Binder mutations against a FadR/GntR family regulator

The target is a FadR/GntR family transcriptional regulator from an unclassified Caballeronia.

Target sequence: MQLRYIIEPSAAALAARTSGPRAATQFRDMQARFKDALLRNDLIDAASCDLTFHQAIATYSGNDILAEISHSFEDRIGKSQRFPLANTPRLIEAFEEHEHIVAAIVGGNASAALSAMQHHLRSAAERAGVAFTIP

Starting minibinder sequence: MLDELEQAVKNAKISEEDRQFLLKLIEIFRKKKAAAEKSGAYSPEEILQIEQQFVRVIMRMLGTAIRRAQ

Modelled complex:
Amino acid sequence: MQLRYIIEPSAAALAARTSGPRAATQFRDMQARFKDALLRNDLIDAASCDLTFHQAIATYSGNDILAEISHSFEDRIGKSQRFPLANTPRLIEAFEEHEHIVAAIVGGNASAALSAMQHHLRSAAERAGVAFTIP
Amino acid sequence: MLDELEQAVKNAKISEEDRQFLLKLIEIFRKKKAAAEKSGAYSPEEILQIEQQFVRVIMRMLGTAIRRAQ
Repeated sequence: MQLRYIIEPSAAALAARTSGPRAATQFRDMQARFKDALLRNDLIDAASCDLTFHQAIATYSGNDILAEISHSFEDRIGKSQRFPLANTPRLIEAFEEHEHIVAAIVGGNASAALSAMQHHLRSAAERAGVAFTIP
Repeated sequence: MLDELEQAVKNAKISEEDRQFLLKLIEIFRKKKAAAEKSGAYSPEEILQIEQQFVRVIMRMLGTAIRRAQ
């Protein structure tokens, strides 16, 4: 979580500046898939959409190193089925927080994209019971 | 808590698409809560905390949907 908090807000800001409006269809399609997964109660697919979203932001930042690092992050997608009650609000919150990030990126608002990603990662850490140092 | 949440969503001035999305999420959570109560996988305190978290996110999404409809 600490490394993600250092990297991903800047990646979201870069994505907004470099790709923003041009990537609108791709980001909106990812969110439509995530929404559909939630409606189908498919927590595995919803968790996959969450991972794919963060990987896409790194890719659209225009920095190949960030994209490569993002793809190396381990994900425990299958564990969503082991705790379906607890993971339901977590994935819904992730979806809702992603909507704010997408709006900022599509609008080309780097400052808003950075702030929205910081909020998302801080909230995700709190949901997971993980403390990290904010620089 | 879920009954009051559901009524808030039903009565809000929001788009029908947003209403159906939120109502479906509430239906899904209600079924999972019932299953969790029967399974014993969670303590009553854990179930309450998770339900409060769910209500908070739905209320936040409802607030956004209300603003979107204005």

All structures here are computed rather than measured, so read every effect on binding as a prediction.

Candidate 1. How does Leu25→Gln, in the binder's second helix, alter the way it recognises the target? Result: Predicted recognition worsens sharply. Leu25 rests against the target's Leu38 and Ile92, whereas the glutamine variant cannot be placed reliably on the target. A polar amide is probably a poor partner for these hydrocarbon side chains, which offer no hydrogen bonds to replace those it makes with water. The starting design is kept.

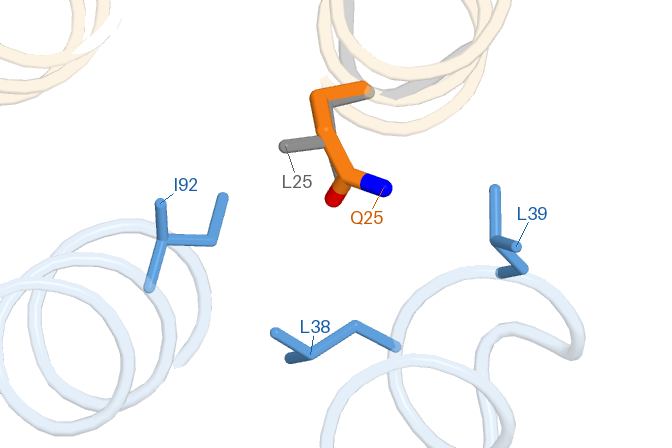
Leu25→Gln is overlaid on the earlier pose, with the old side chain in gray, the new one in orange and target residues Leu38, Leu39 and Ile92 in blue. Here and below, any dashes link polar atoms that lie close in one sampled model; the text goes by what most predictions agree on, which may be fewer bonds.

Candidate 2. What's the verdict on Val57→Tyr, in the binder's third helix? Result: Unfavourable, with much weaker predicted binding. The compact valine sits against the target's Ile92 and Glu93, and with tyrosine no convincing complex emerges. The likely difficulty is fitting a large aromatic ring where the binder helix runs close to a target helix. Val57 stays.

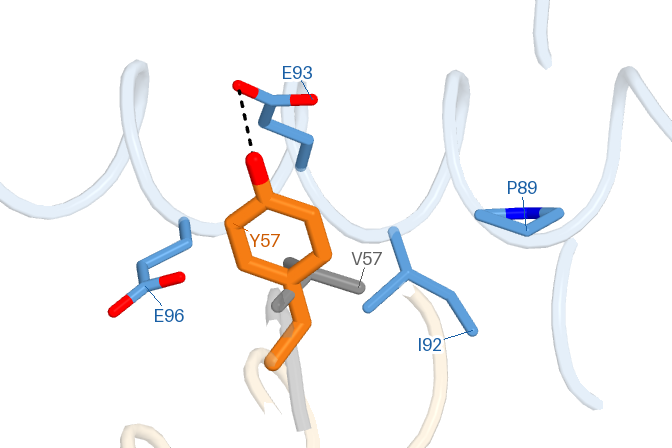
Val57→Tyr is shown with target residues Pro89, Ile92, Glu93 and Glu96.

Candidate 3. Would the binder's Ile50→Phe variant bind the target less well than the best design so far? Result: Yes, it is predicted to bind far less well. From the third helix, Ile50 touches Leu85, Ala86 and Pro89 of the target. Phenylalanine still meets Leu85 and Ala86 but loses Pro89. Both side chains are hydrophobic, which suggests that the branched isoleucine fits this surface in a way a flat ring cannot. The mutation is dropped.

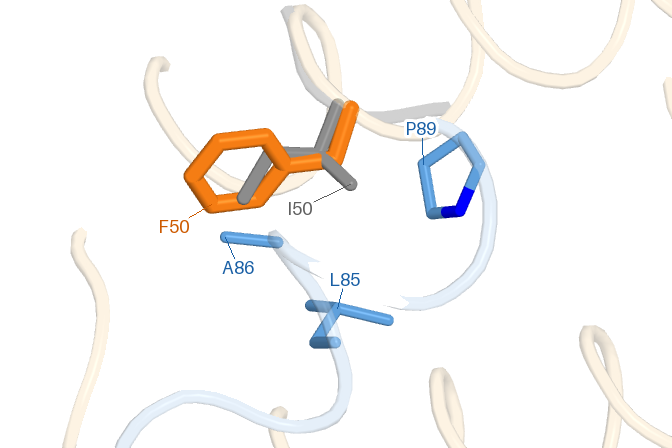
Ile50→Phe appears beside target residues Leu85, Ala86 and Pro89.

Candidate 4. Does Lys32→His, in its second helix, render the binder less effective at binding the target? Result: No, it is predicted to be more effective. Lysine hydrogen-bonds to the target's Asn41 and Thr88 and leans on Pro84. Histidine keeps the Asn41 bond and the Pro84 contact, lies against Thr88 without bonding to it, and also reaches Leu85. Its ring may suit this partly polar, partly hydrophobic patch by offering both a hydrogen bond and a broad face for packing. His32 is carried forward.

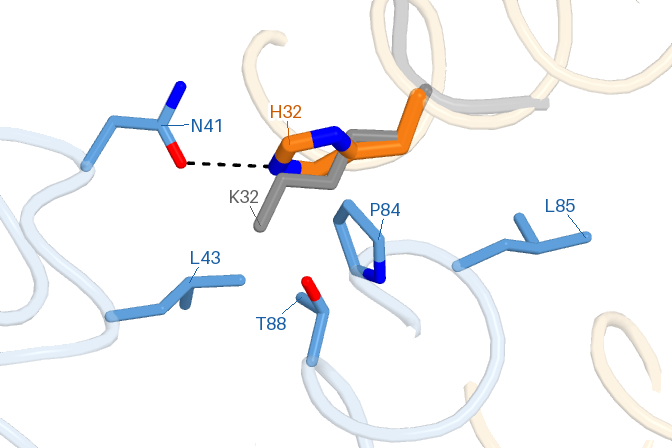
Lys32→His is drawn among target residues Asn41, Leu43, Pro84, Leu85 and Thr88.

Candidate 5. How does Tyr42→Phe, in a binder loop, alter recognition of the target? Result: Modelled recognition worsens. Tyrosine contacts the target's Leu85, and phenylalanine keeps that contact while adding Phe83, so the contacts do not explain the decline. Tyr42 hydrogen-bonds to the backbone of target Ala86 in the starting design, but that bond is already absent from the His32 model, leaving the role of the hydroxyl uncertain. Tyr42 is retained.

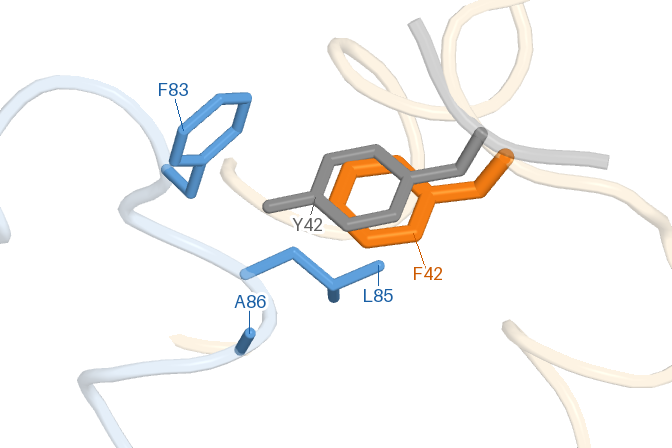
Tyr42→Phe is shown near target residues Phe83, Leu85 and Ala86.

Candidate 6. What's the verdict on Gln53→Trp, in the binder's third helix? Result: Favourable, as predicted binding improves. In the best design so far, glutamine touches only the target's Pro89. Tryptophan extends across Pro89, Arg90, Arg127 and Val130 and hydrogen-bonds to Glu93. The indole plausibly helps by covering more surface while its NH donates to the carboxylate. Elsewhere, binder Tyr42 and Ile50 gain contact with target Ile134, and binder His32 loses target Thr88. Trp53 joins His32 in the best design so far.

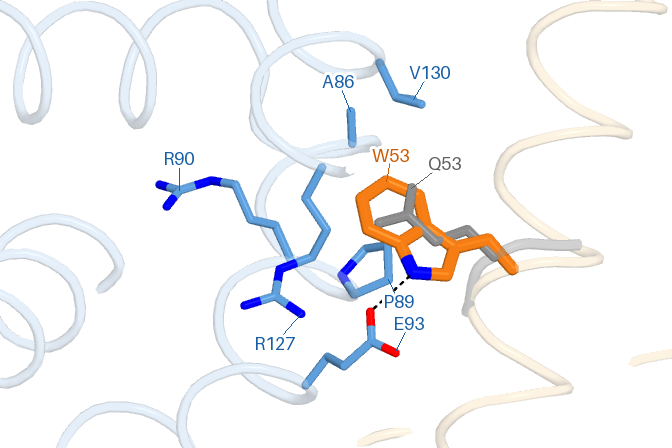
Gln53→Trp is drawn with target residues Pro89, Arg90, Glu93, Arg127 and Val130.

Candidate 7. Would the binder's Trp53→Glu variant bind less well than the best design so far? Result: No, it is expected to bind about as well. Glutamate only grazes the target's Pro89, giving up the wider packing of tryptophan and its bond to Glu93, while binder His32 regains target Thr88. The contacts do not explain why so much can be lost at no clear cost. With no gain predicted, Trp53 stays.

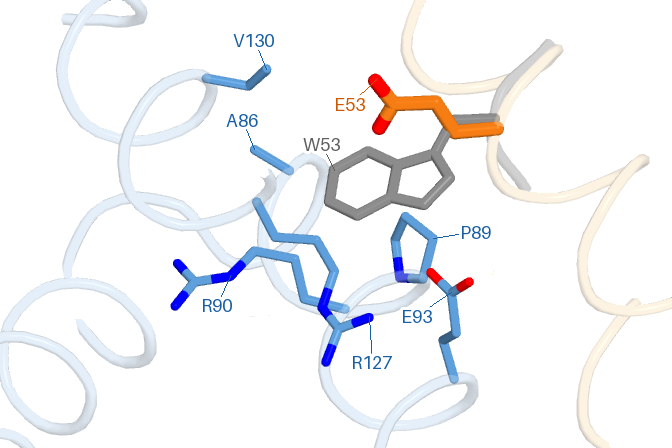
Trp53→Glu appears with target residues Pro89, Arg90, Glu93, Arg127 and Val130.

Candidate 8. Does Ile50→Asn render the binder less effective at binding the target? Result: Yes, less effective in the prediction. Ile50 now lies against the target's Leu85, Ala86, Pro89 and Ile134, and asparagine holds on to only Leu85 and Ala86. Binder His32 also parts from target Leu85, and binder Tyr42 from target Ile134. A smaller, polar side chain seems to fill this hydrophobic patch poorly and to loosen the packing around it. Ile50 is kept.

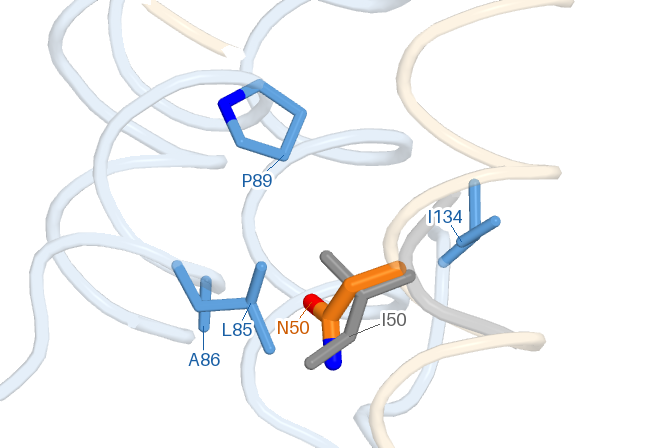
Ile50→Asn is shown beside target residues Leu85, Ala86, Pro89 and Ile134.

Candidate 9. How does Phe21→Ile, in the binder's second helix, alter the way it recognises the target? Result: Computed recognition becomes much worse. The phenyl ring spans the target's Lys35, Leu39 and Phe95, but with isoleucine the binder has no dependable position on the target. Although it is also hydrophobic, isoleucine probably lacks the reach and the flat face needed to bridge these residues. Phe21 remains.

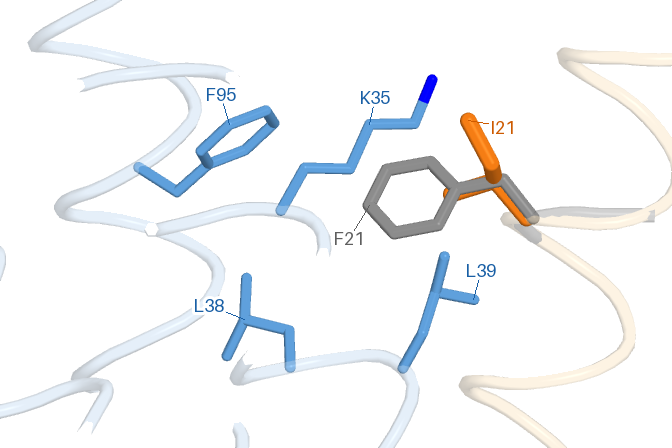
Phe21→Ile is overlaid on the earlier pose, with target residues Lys35, Leu38, Leu39 and Phe95.

Candidate 10. What's the verdict on Trp53→Phe in the binder? Result: Unfavourable, with far weaker binding expected. Tryptophan covers the target's Pro89, Arg90, Arg127 and Val130 and bonds to Glu93, whereas phenylalanine yields no trustworthy model of the complex. Losing that bond cannot be the whole reason, since glutamate does without it. One possibility is that this charged neighbourhood prefers a side chain with a polar group, which glutamine, glutamate and tryptophan all have and phenylalanine lacks. Trp53 is retained.

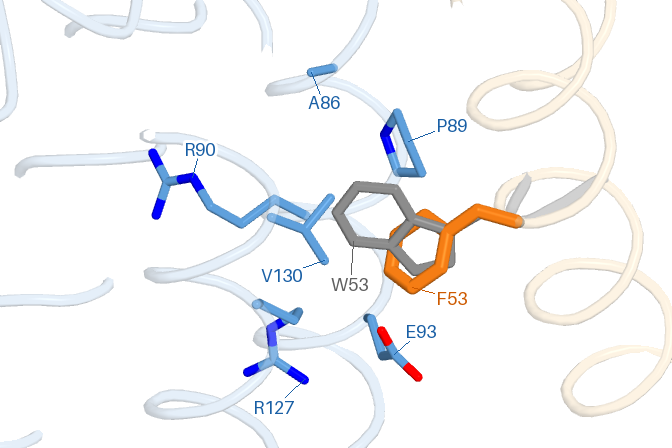
Trp53→Phe is laid onto the earlier pose, near target residues Pro89, Arg90, Glu93, Arg127 and Val130.

Candidate 11. Would a binder with Ala36→Phe in its second helix bind less well than the best design so far? Result: Yes, predicted binding is much weaker. The methyl group of alanine meets the target's Leu85, and the phenylalanine variant settles into no clear binding arrangement. There may simply be too little room beside Leu85 for a ring. Ala36 stays.

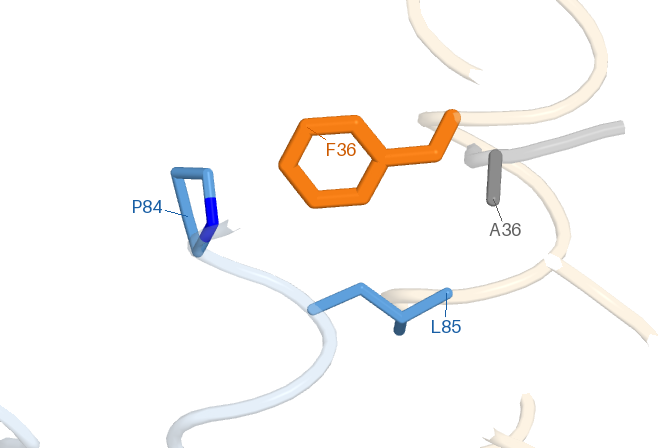
Ala36→Phe is drawn next to target residues Pro84 and Leu85.

Candidate 12. Does Arg60→His, in its third helix, render the binder less effective? Result: No, it is predicted to bind about equally well. Arginine lies along the target's Glu93 and Glu96 and forms salt bridges with them. The shorter, mostly uncharged histidine merely brushes the target's Glu96 and His100. The salt bridges may add little overall, as often happens when water competes for charged groups. Arg60 is left in place.

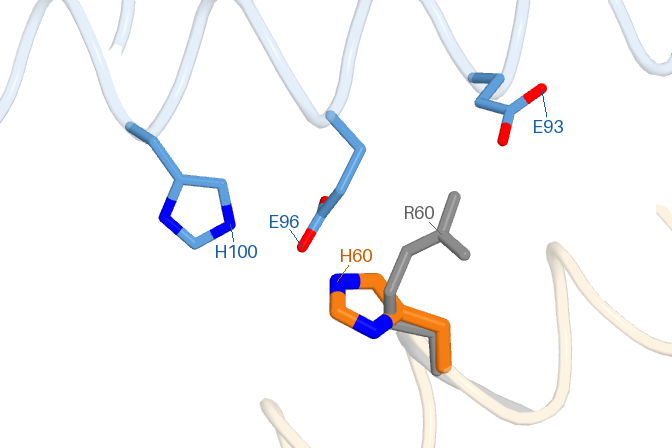
Arg60→His appears with target residues Glu93, Glu96 and His100.

Candidate 13. How does Arg60→Lys alter the way the binder recognises the target? Result: Predicted recognition is essentially unchanged. Lysine keeps the positive charge, yet it loses the salt bridges to the target's Glu93 and Glu96 and makes only glancing contact with target His119. Together with the histidine result, this suggests that the interface depends little on binder position 60. Arg60 is again kept.

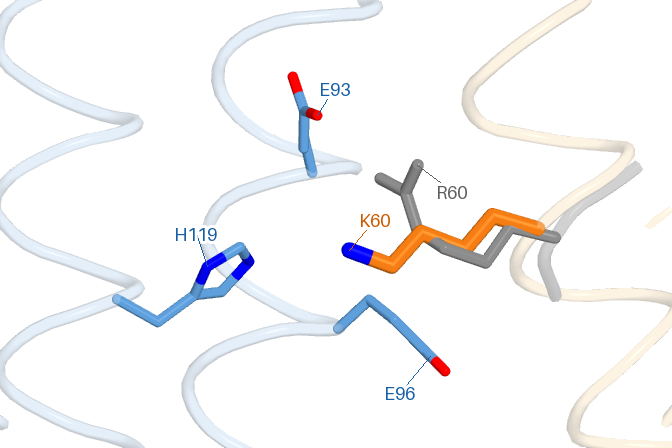
Arg60→Lys is shown with target residues Glu93, Glu96 and His119.

Candidate 14. What's the verdict on Ile28→Lys, in the binder's second helix? Result: Unfavourable, with a large drop in computed binding. Isoleucine nestles against the target's Leu39 and Asn41, while the placement of the lysine variant is too uncertain to read contacts from. A flexible, charged side chain probably covers Leu39 less well and is costly to shield from water. Ile28 remains.

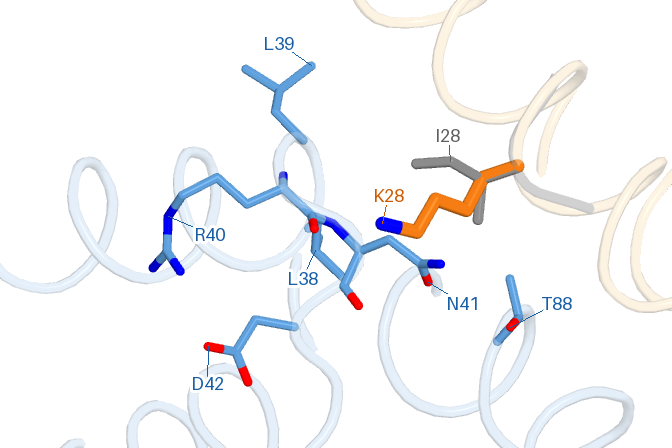
Ile28→Lys is overlaid on the earlier pose, among target residues Leu38, Leu39, Arg40, Asn41 and Asp42.

Candidate 15. Would the binder's Ala36→Leu variant bind the target less well than the best design so far? Result: Yes, it is expected to bind far less well. Alanine sits against target Leu85, but leucine, like phenylalanine, leaves the complex without a well-defined structure. An aliphatic and an aromatic replacement now fare alike, which points to bulk as the likely problem. The mutation is not carried forward.

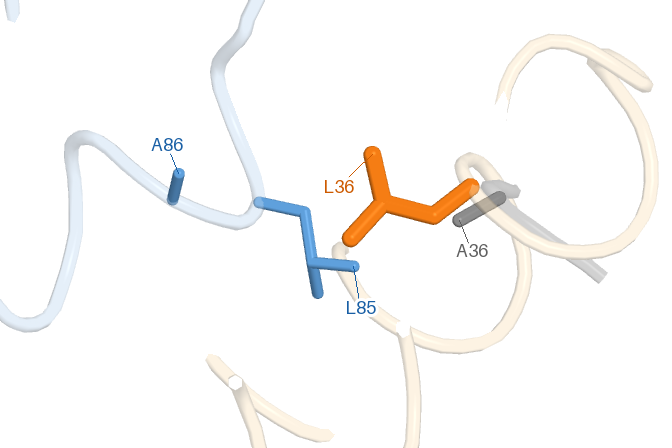
Ala36→Leu is laid onto the earlier pose, beside target residues Leu85 and Ala86.

Candidate 16. Does Ala36→Gly render the binder less effective at binding the target? Result: Yes, it is predicted to be less effective, though the loss is milder than with the bulky replacements. Without the methyl group, contact with target Leu85 becomes faint, and binder Ile50 loses target Ile134. Glycine also tends to destabilise helices, which may contribute. Alanine appears large enough to reach Leu85 without crowding it, and it is kept.

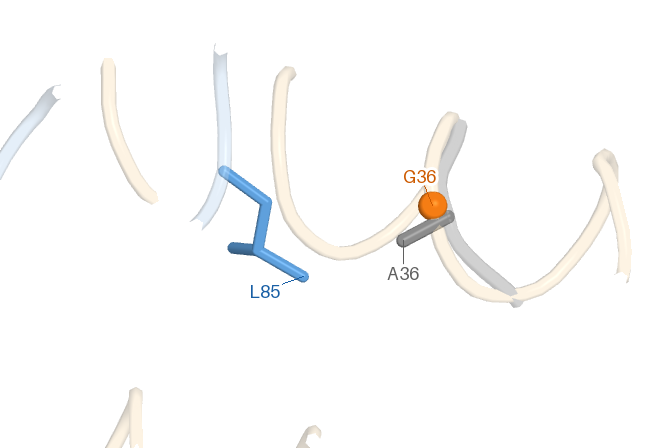
Ala36→Gly is shown next to target residue Leu85.

Candidate 17. How does Tyr42→Val alter the binder's recognition of the target? Result: Modelled recognition worsens greatly. From its loop, tyrosine reaches the target's Leu85 and Ile134, whereas valine makes no consistent contact with the target. Valine is probably too short to cross the gap. Reach is unlikely to be everything, though, because phenylalanine touches the target from this position and still falls behind tyrosine. Tyr42 stays.

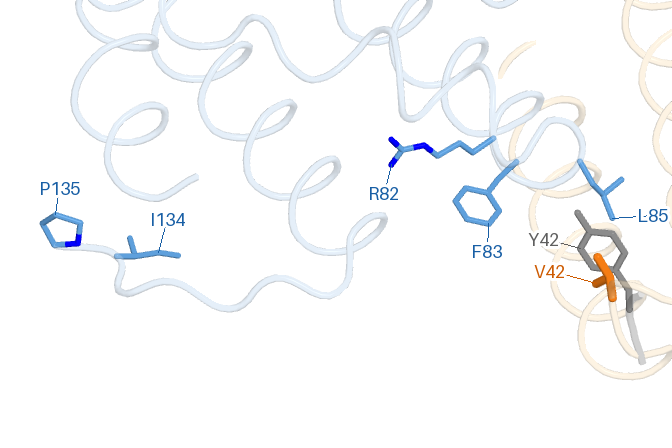
Tyr42→Val is drawn with target residues Arg82, Phe83, Leu85, Ile134 and Pro135.

Candidate 18. What's the verdict on Leu25→Phe in the binder? Result: Unfavourable, with much weaker predicted binding. In the best design so far, Leu25 touches only the target's Ile92, and phenylalanine adds Leu38 and Leu39. However, binder Ile50 loses target Pro89, and binder Phe54 loses target Ile92. The larger ring may prop the binder's third helix away from the target, gaining local contact at the expense of the overall fit. Leu25 is retained.

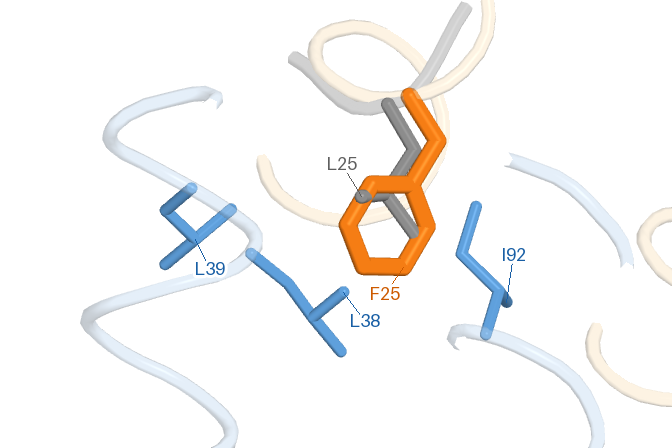
Leu25→Phe appears beside target residues Leu38, Leu39 and Ile92.

The best design overall carries Lys32→His + Gln53→Trp. It is predicted to bind better than the starting design, and its interface is modelled with confidence.

Final sequence: MLDELEQAVKNAKISEEDRQFLLKLIEIFRKHKAAAEKSGAYSPEEILQIEQWFVRVIMRMLGTAIRRAQ

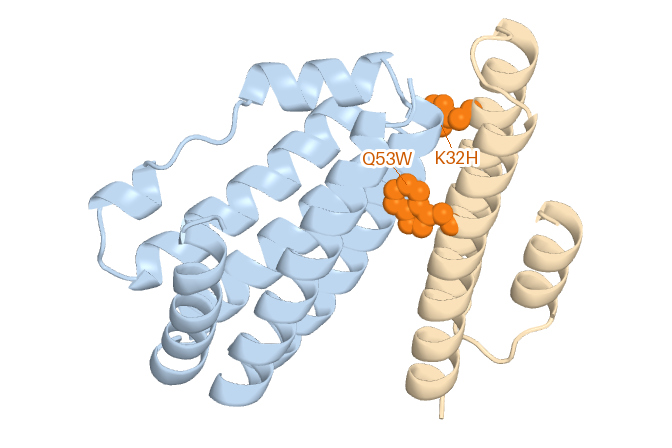
The whole final complex is shown with the target in pale blue, the binder in pale orange and the side chains from Lys32→His + Gln53→Trp as orange spheres.

What does this target want from a binder? The predictions favour a closely fitted hydrophobic face over the target's Leu39, Leu85, Pro89 and Ile92. On the binder, that means an aromatic ring at position 21, leucine at 25, isoleucine at 28 and 50, a small alanine at 36, tyrosine at loop position 42 and a compact valine at 57. Binder Phe29, Phe54 and Met61 also lie on this face, and binder Glu17 pairs with target Lys35, but their importance is untested.

Where the target surface is more polar, the predictions favour rings that can both pack and hydrogen-bond: binder His32 beside target Asn41, and binder Trp53 beside target Glu93. Glutamate does about as well at 53, so a ring is not essential there. Binder position 60 is tolerant, with arginine, histidine and lysine faring alike.

The predictions argue against polar or charged replacements at binder positions 25, 28 and 50, and against added bulk at 25, 36, 50 and 57. They also disfavour trimming the side chains at 21, 36 and 42, or placing a wholly nonpolar ring at 53.